# A nanobody against an alphaproteobacterial ester cyclase

The surface covered by the nanobody on this ester cyclase from Alphaproteobacteria comprised a hydrophobic stretch of helix, several strand residues and neighboring loops, including an acidic tail.

Target sequence: MSAETNRQLVETFFNVMWNSWSEEAMREILAADIDFRGSIGLHVTGHDGFRGYMQTIRDAFPDFHNRIDDIIATDDRAVARLTYSGTHQGELLGHAPTGRRIEYAGVALFTMTADRISKVWVLGDLWGLMQQISDGE

Starting nanobody: QVQLQESGGGLVQAGGSLRLSCAASAAIDDLLFVGWYRQAPGKERAAAAAAFWDGTSHAADSVKGRFTISRDNAKNTVYLQMNSLKPEDTAVYYCAALGDSVTLPMYWGQGTQVTVSS

Here is the predicted structure of the unmutated complex.
């Protein structure tokens, strides 16, 4: 797989699948056995698991947005640096909706297998998110 | 299902120290996070400190440098060391944990009162 093709997969992952909530893009770009750990730390597998994770995020942040700040891609791996944003309108991580605008950073590590994304590992600023979705200290 | 039991709360003079403990009924290194929330009079419950699945830990700015979270995975126990206590630290302190599945709820302890007298 070329680095350019893998960069395009990562761009589709965020800009189409996530930012437009596209089930079609998910089925096209993710391996059937996708191994995914997301920015809020939760781990899911497969398309059904991933769909559940997306729904959890969508319920909490209907306007959730992934801004790609950088991408580095190789023939079989990629890394993206992200700024996530949204409006806290549903329960997340045990916290009732606050109506607050949130913004947090993350880094996503991608593995590609057979022209599909087979693994994603995200380390997100979970503490920073938790401080924004609760009353301040 | 995870059960959490806090201990170590009480009355302390300003400048003093307390150590809170939270015993979990499940392995704490299998959880997304485990930590401490507090609810001061007239305020909503807010996260004071947490230890996360990735091995990191954090404390809120209002208590940073004074509160330290630590854990003993062999004992499934999380500690909150509270130093240089101030009257504004008076609150009910709750141990909290979250599982690593989108379907698992946040688990809460019963709470332990910490009262800091001036």
């Amino acid at each position: 797989m070329s680095a350019e093709t893998n960069r395009q997969l990562v761009e589709t992952f965020f800009n189409v699948m996530w930012n437009s909530w596209s089930e079609e893009a998910m089925r096209e770009i993710l391996a059937a056995d996708i191994d995914f750990r997301g920015s809020i730390g939760l781990h899911v597998t497969g398309h059904d698991g991933f769909r559940g994770y997306m729904q959890t995020i969508r319920d909490a942040f209907p306007d959730f947005h992934n801004r790609i700040d950088d991408i580095i891609a190789t023939d079989d791996r990629a890394v993206a640096r992200l700024t996530y944003s949204g409006t806290h309108q549903g329960e997340l991580l045990g916290h009732a909706p606050t109506g607050r605008r949130i913004e947090y950073a993350g880094v996503a590590l991608f593995t590609m297998t057979a022209d599909r994304i087979s693994k994603v590992w995200v380390l997100g600023d979970l503490w920073g998110l938790m401080q924004q979705i609760s009353d301040g200290e | 299902q995870v059960q959490l039991q806090e201990s170590g709360g009480g009355l302390v003079q300003a400048g003093g120290s307390l150590r809170l403990s939270c015993a979990a009924s499940a392995a704490i290194d299998d959880l997304l996070f485990v930590g401490w929330y507090r609810q001061a009079p007239g305020k909503e419950r807010a996260a004071a400190a947490a230890a996360f699945w990735d091995g990191t830990s954090h404390a809120a700015d209002s208590v940073k440098g004074r509160f330290t979270i630590s854990r003993d995975n062999a004992k499934n126990t999380v500690y909150l060391q509270m130093n240089s206590l101030k009257p504004e630290d008076t609150a009910v302190y709750y141990c909290a944990a979250l599982g690593d599945s989108v379907t698992l709820p946040m688990y809460w302890g019963q709470g332990t009162q910490v009262t800091v007298s001036s």

All structures and effects were computed by predicting and comparing complexes, and none was measured. Residues are numbered sequentially along each chain, not by an antibody scheme. Each mutant was made from, and compared with, the best design so far, called the working design.

## CDR1 and CDR3 around the target's Leu42

The first mutant was F33S/D100A. The binder's Phe33, in CDR1, had rested on the target's Met130, while Asp100, in CDR3, had grazed the target's Leu42 and His43. The predicted effect on binding was strongly negative. No reliable pose emerged. Losing the ring against methionine was a plausible cause, though the two swaps were not separated.

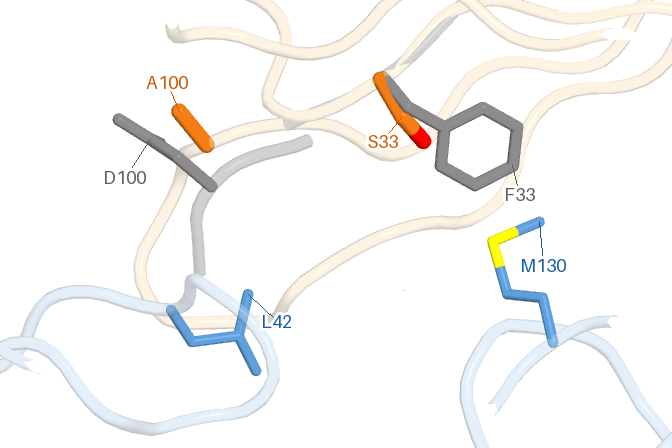
F33S/D100A laid onto the earlier pose near target Leu42 and Met130, with old side chains gray, new ones orange and target residues blue. Each close-up shows one of several predicted models, with close polar atoms joined by dashes; some don't hold up in repeat predictions, and the text doesn't count them.

D100Y/V102S replaced the same lightly engaged aspartate along with CDR3's Val102, which had leaned on the target's Leu42. When the pair was introduced, the modeled complex was far weaker. The binder could not be placed with confidence. Serine may have given up useful hydrophobic contact, or tyrosine may have crowded the loop.

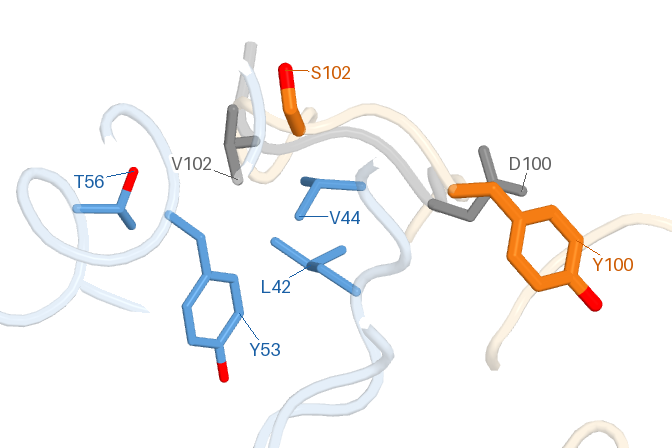
D100Y/V102S with target Leu42, Val44, Tyr53 and Thr56.

L32H/V102W put aromatic rings in place of two binder residues touching the target's Leu42: Val102, and CDR1's Leu32, which also covered target Gly41. When these swaps were modeled, the complex was greatly destabilized. Its contacts were too uncertain to read, but histidine's polarity or tryptophan's bulk could have been a poor match for this close aliphatic packing.

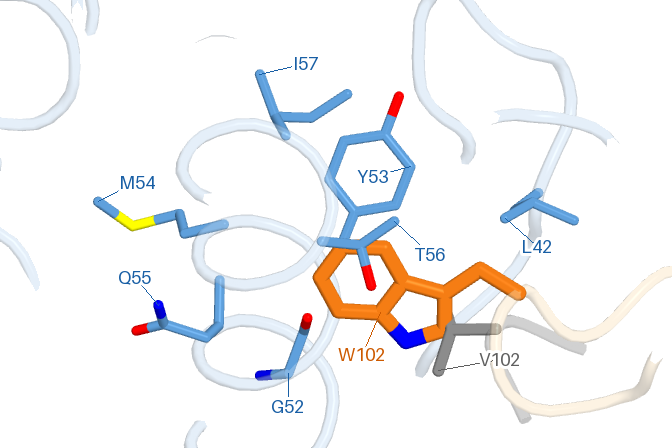
V102W laid onto the earlier pose, among target residues including Leu42, Gly52, Tyr53 and Thr56.

In L98S/D100E, the CDR3 residues replaced were Leu98, which had met Leu93 in a target loop, and Asp100, at the edge of the target's Leu42 and His43. As for this mutant, it ended up binding worse in the prediction. Ser98 made no lasting contact, and Glu100 only brushed Leu42. The binder's Met106 picked up Leu93, but its Leu32 lost Leu42 and its Trp53 lost target Gly41. Serine was probably too small and polar to stand in for leucine, although glutamate may have contributed.

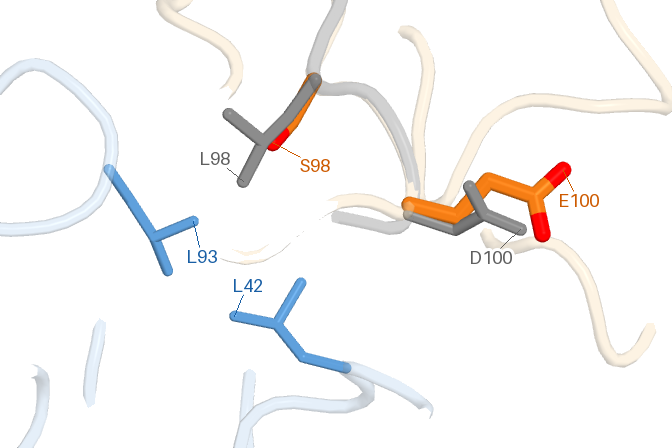
L98S/D100E with target Leu42 and Leu93.

## The Trp127 helix and its neighboring patches

L32M/F52Y changed the binder's Leu32, over target Gly41 and Leu42, and CDR2's Phe52, which had nestled among the target's helical Leu126, Trp127 and Met130. Once both swaps were made, the binder was expected to grip far more loosely than the working design. It found no dependable pose. A hydroxyl may have been unwelcome in that hydrophobic cluster, or flexible methionine may have fitted the strand less well.

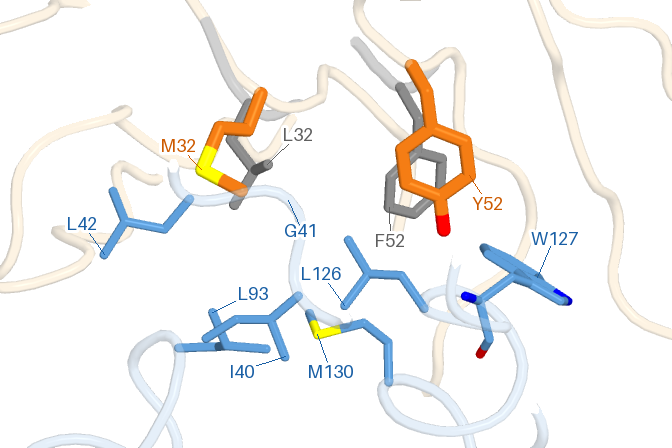
L32M/F52Y with target residues including Gly41, Leu42, Leu126, Trp127 and Met130.

F33S/L98A shortened the binder side chains that had lain against the target's Met130 and Leu93, respectively. With these swaps present, the predicted hold loosened sharply. No convincing arrangement remained, presumably because hydrophobic contact was removed at two sites together. Both mutants carrying Ser33 had fared badly, but neither tested it alone.

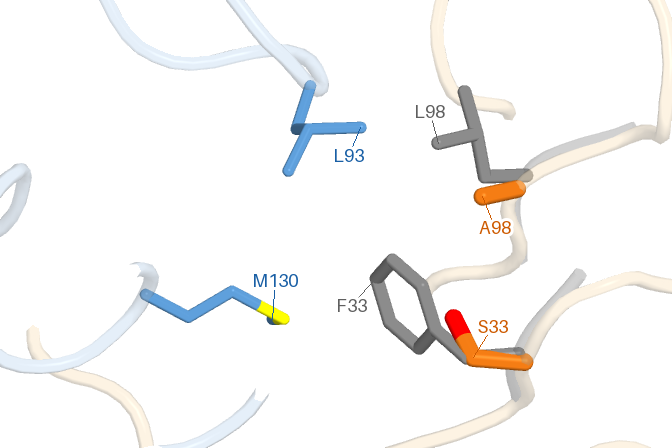
F33S/L98A laid onto the earlier pose beside target Leu93 and Met130.

H58Y was a single swap in CDR2, where His58 had lain against the target's Trp127. Its effect on computed binding was strongly negative. Without a trustworthy pose, contacts could not explain the result. An aromatic ring was evidently not enough, and histidine's smaller size or ring nitrogens may have mattered.

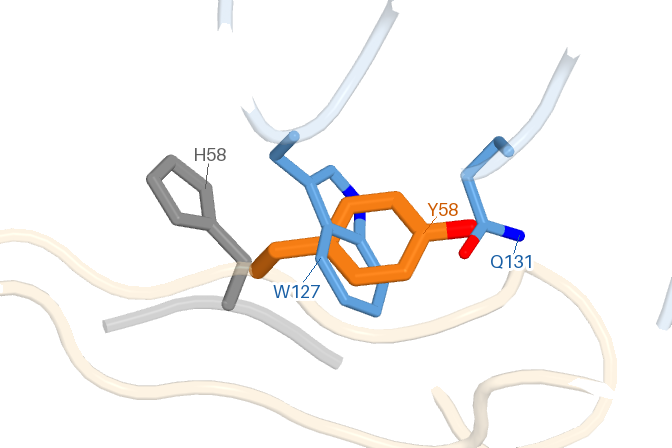
H58Y laid onto the earlier pose near target Trp127 and Gln131.

F52P/A59Y altered CDR2 at Phe52, which had spanned the target's Leu126, Trp127 and Met130, and at Ala59, which had just reached Trp127. When it was introduced, the predicted complex was much weaker. The binder's position became uncertain. Proline removed a broad packing surface and may have distorted the backbone, while tyrosine may have lacked room.

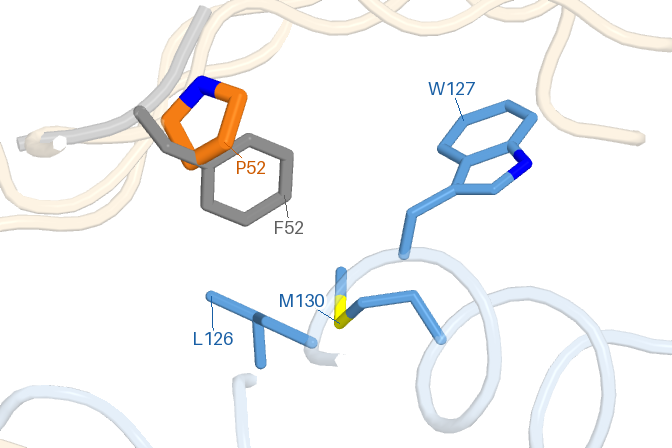
F52P with target Leu126, Trp127 and Met130.

L98I/S101A involved CDR3's Leu98, against the target's Leu93, and Ser101, which had skimmed the target's Leu42. When it was modeled, the complex was essentially unaffected, and the swaps were not kept. Ile98 and Ala101 made the same contacts as their predecessors, and the binder's Leu104 gained one with Leu42. Unlike serine or alanine, isoleucine apparently preserved the hydrophobic bulk useful at position 98.

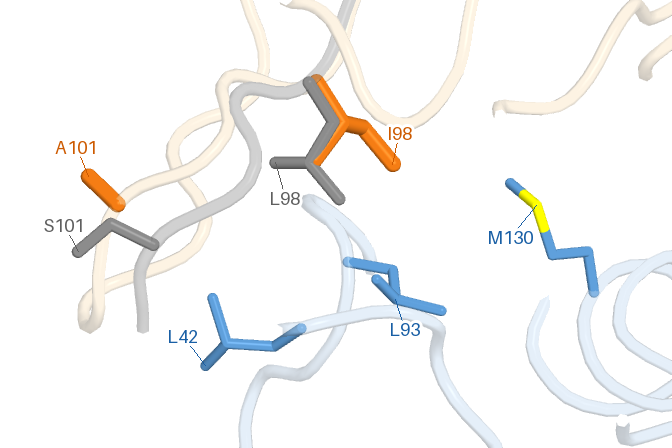
L98I/S101A with target Leu42, Leu93 and Met130.

H58D/V102L exchanged the binder's histidine on target Trp127 and its valine on target Leu42. As for this pair, the binder ended up with far worse predicted binding. No credible pose was obtained. Given the result with H58Y, suspicion fell on the loss of His58, since a short carboxylate seemed a poor partner for an indole face. This mutant could not, however, separate the two swaps.

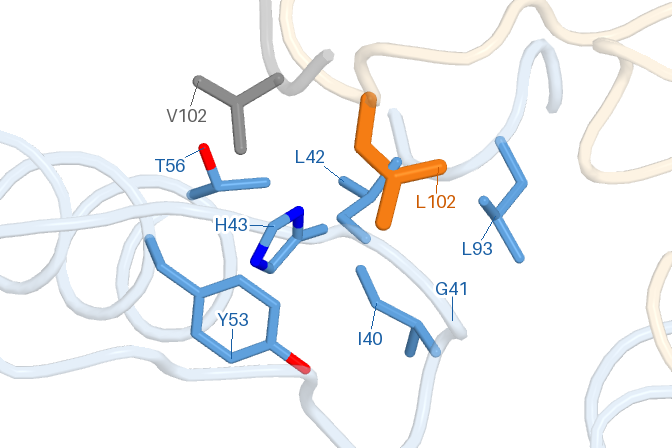
V102L laid onto the earlier pose, with target residues including Leu42, Tyr53 and Thr56.

## The strands and the helix bearing Thr56

F33K/D54M replaced the binder's Phe33, on target Met130, and CDR2's Asp54, which had rested against Leu123 in a target strand. Once these swaps were made, the modeled grip was far looser than the working design's. The pose was again unreliable. Methionine might have suited a leucine partner, so a charged lysine beside Met130 seemed the likelier, though unproven, cause.

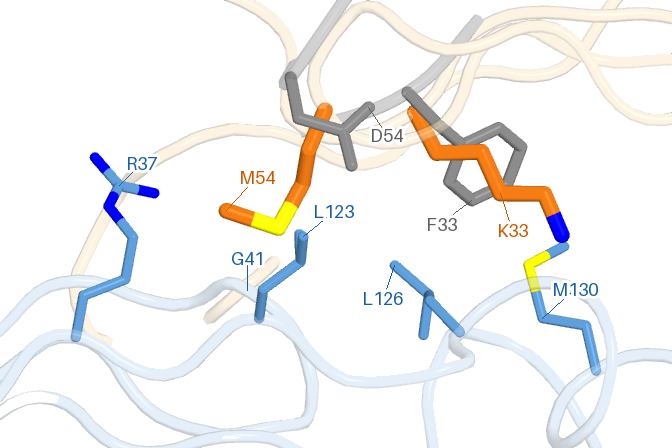
F33K/D54M laid onto the earlier pose near target Arg37, Gly41, Leu123, Leu126 and Met130.

D54E/S57T made two conservative changes in CDR2, where Asp54 had touched the target's Leu123 and Ser57 had no persistent partner. With both present, the binder's predicted hold tightened, and this mutant replaced the starting sequence as the working design. Glu54 still met Leu123, and Thr57 still lacked a steady contact, so the contacts did not explain the gain. Glutamate's longer reach or local stiffening by threonine may have helped.

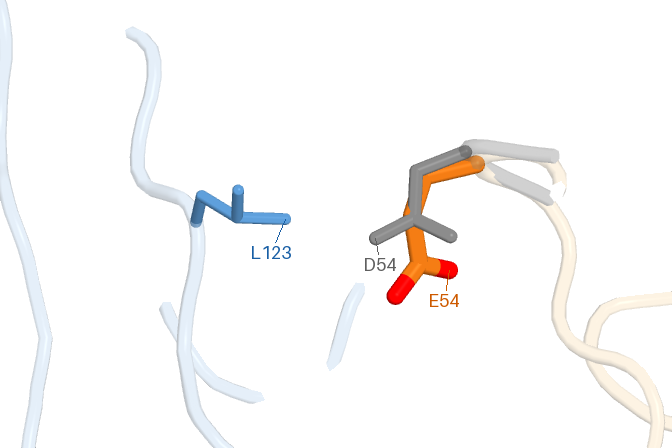
D54E beside target Leu123.

D100N/V102L changed CDR3, where Asp100 now brushed only the target's Leu42 and Val102 sat against target Leu42 and Thr56. When the pair was introduced, the computed complex was tighter, and both swaps were carried forward. Leu102 reached the target's Leu42, Val44, Gly52 and Tyr53 and made a backbone hydrogen bond to Thr56. Asn100 lightly touched target Gly41, Leu42 and His43. Elsewhere, the binder's Leu104 gained target Ile40, while its Arg38 lost packing against target Glu137.

Leucine seemed to bridge strand and helix, with more reach than valine or serine and less bulk than tryptophan, though removing the charge at position 100 may also have helped. Its acceptance here further implicated Asp58 in the H58D/V102L result.

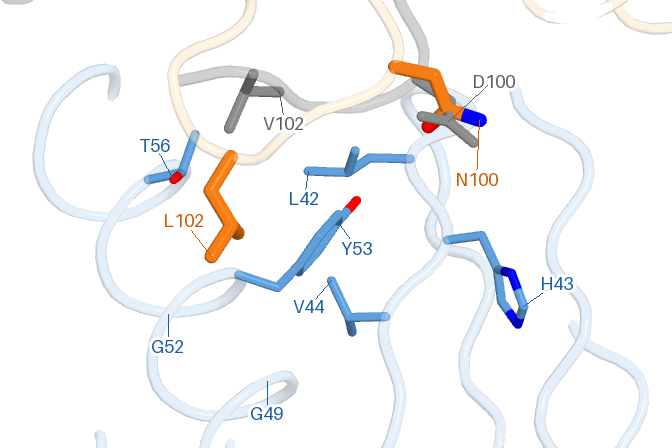
D100N/V102L, with the old binder laid onto the new pose, among target residues including Leu42, Val44, Gly52, Tyr53 and Thr56.

W53D placed an acid in CDR2, where Trp53 had covered the target's Arg37, Gly41 and Trp121. When it was introduced, the predicted complex was weaker, and the swap was dropped. Asp53 formed a salt bridge with Arg37 but gave up the ring's packing. The binder's Leu32 shifted from target Leu42 to Leu126, its Leu102 traded the hydrogen bond to Thr56 for packing, and its Leu104 left Ile40, although its Arg38 regained Glu137. An ion pair apparently could not replace the broad indole surface.

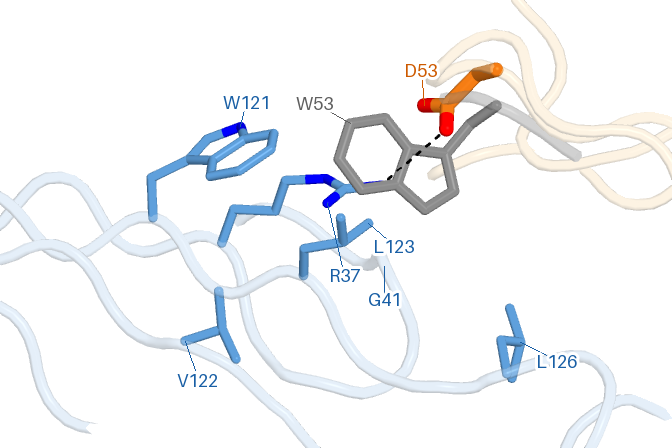
W53D with target residues including Arg37, Gly41 and Trp121.

L32I moved the branch point of the CDR1 side chain that had covered the target's Gly41 and Leu42. When it was modeled, the complex was stabilized, and the swap was kept. Ile32 retained both partners, while the binder's Asn100 settled against Leu42 and hydrogen-bonded to the backbone of target His43. Binder Arg38 recovered its packing on Glu137, whereas binder Tyr37, Leu102 and Leu104 lost theirs on target His95, Leu42 and Ile40, respectively. Isoleucine, more rigid than methionine and less polar than histidine, may have subtly reseated the neighboring CDR3.

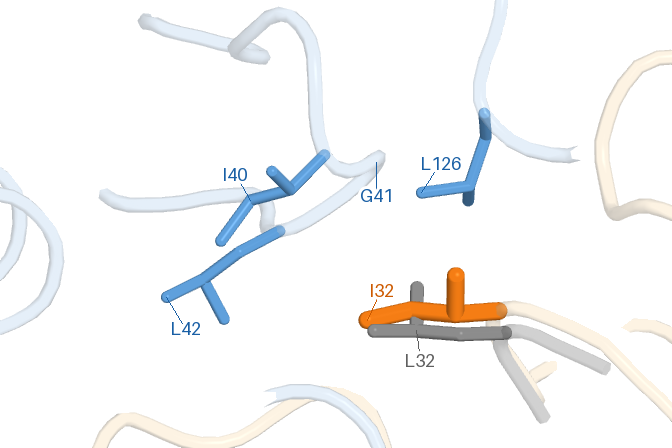
L32I with target Ile40, Gly41, Leu42 and Leu126.

## The interface as a whole

The best design carried L32I/D54E/S57T/D100N/V102L. It had a confidently modeled interface and was predicted to bind far better than the starting nanobody.

Final sequence: QVQLQESGGGLVQAGGSLRLSCAASAAIDDLIFVGWYRQAPGKERAAAAAAFWEGTTHAADSVKGRFTISRDNAKNTVYLQMNSLKPEDTAVYYCAALGNSLTLPMYWGQGTQVTVSS

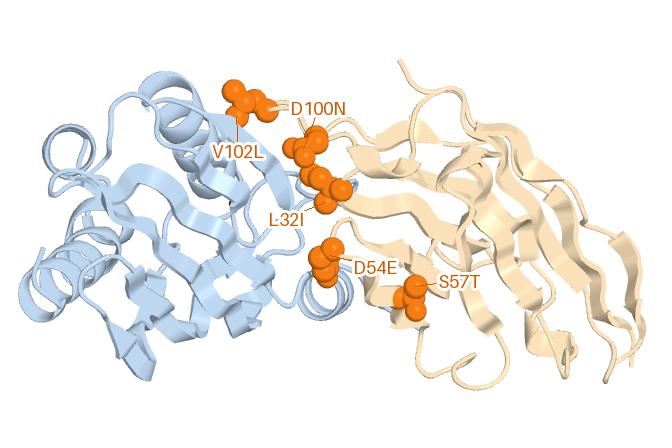
The final complex, with the target pale blue, the binder pale orange and side chains differing from the start as orange spheres.

The predictions favored keeping the binder's rings: Phe33 and Phe52 on the helix bearing the target's Met130, His58 on target Trp127, and Trp53 across target Arg37, Gly41 and Trp121. The evidence was clearest for His58 and Trp53, each changed alone. They also favored branched aliphatic side chains on the binder, with Ile32 over the target's Gly41 and Leu42, leucine or isoleucine at 98 against Leu93, and Leu102 beside Gly52 and Thr56.

Leu102 was favored together with a neutral Asn100, and Glu54 together with Thr57, so none earned individual credit. A salt bridge from framework Arg38 to the target's Glu137 was present but untested. The predictions disfavored mutants that made the hydrophobic anchors small or charged, replaced His58, or introduced bulky aromatics at binder positions 59, 100 or 102, although those aromatics were seen only alongside other swaps.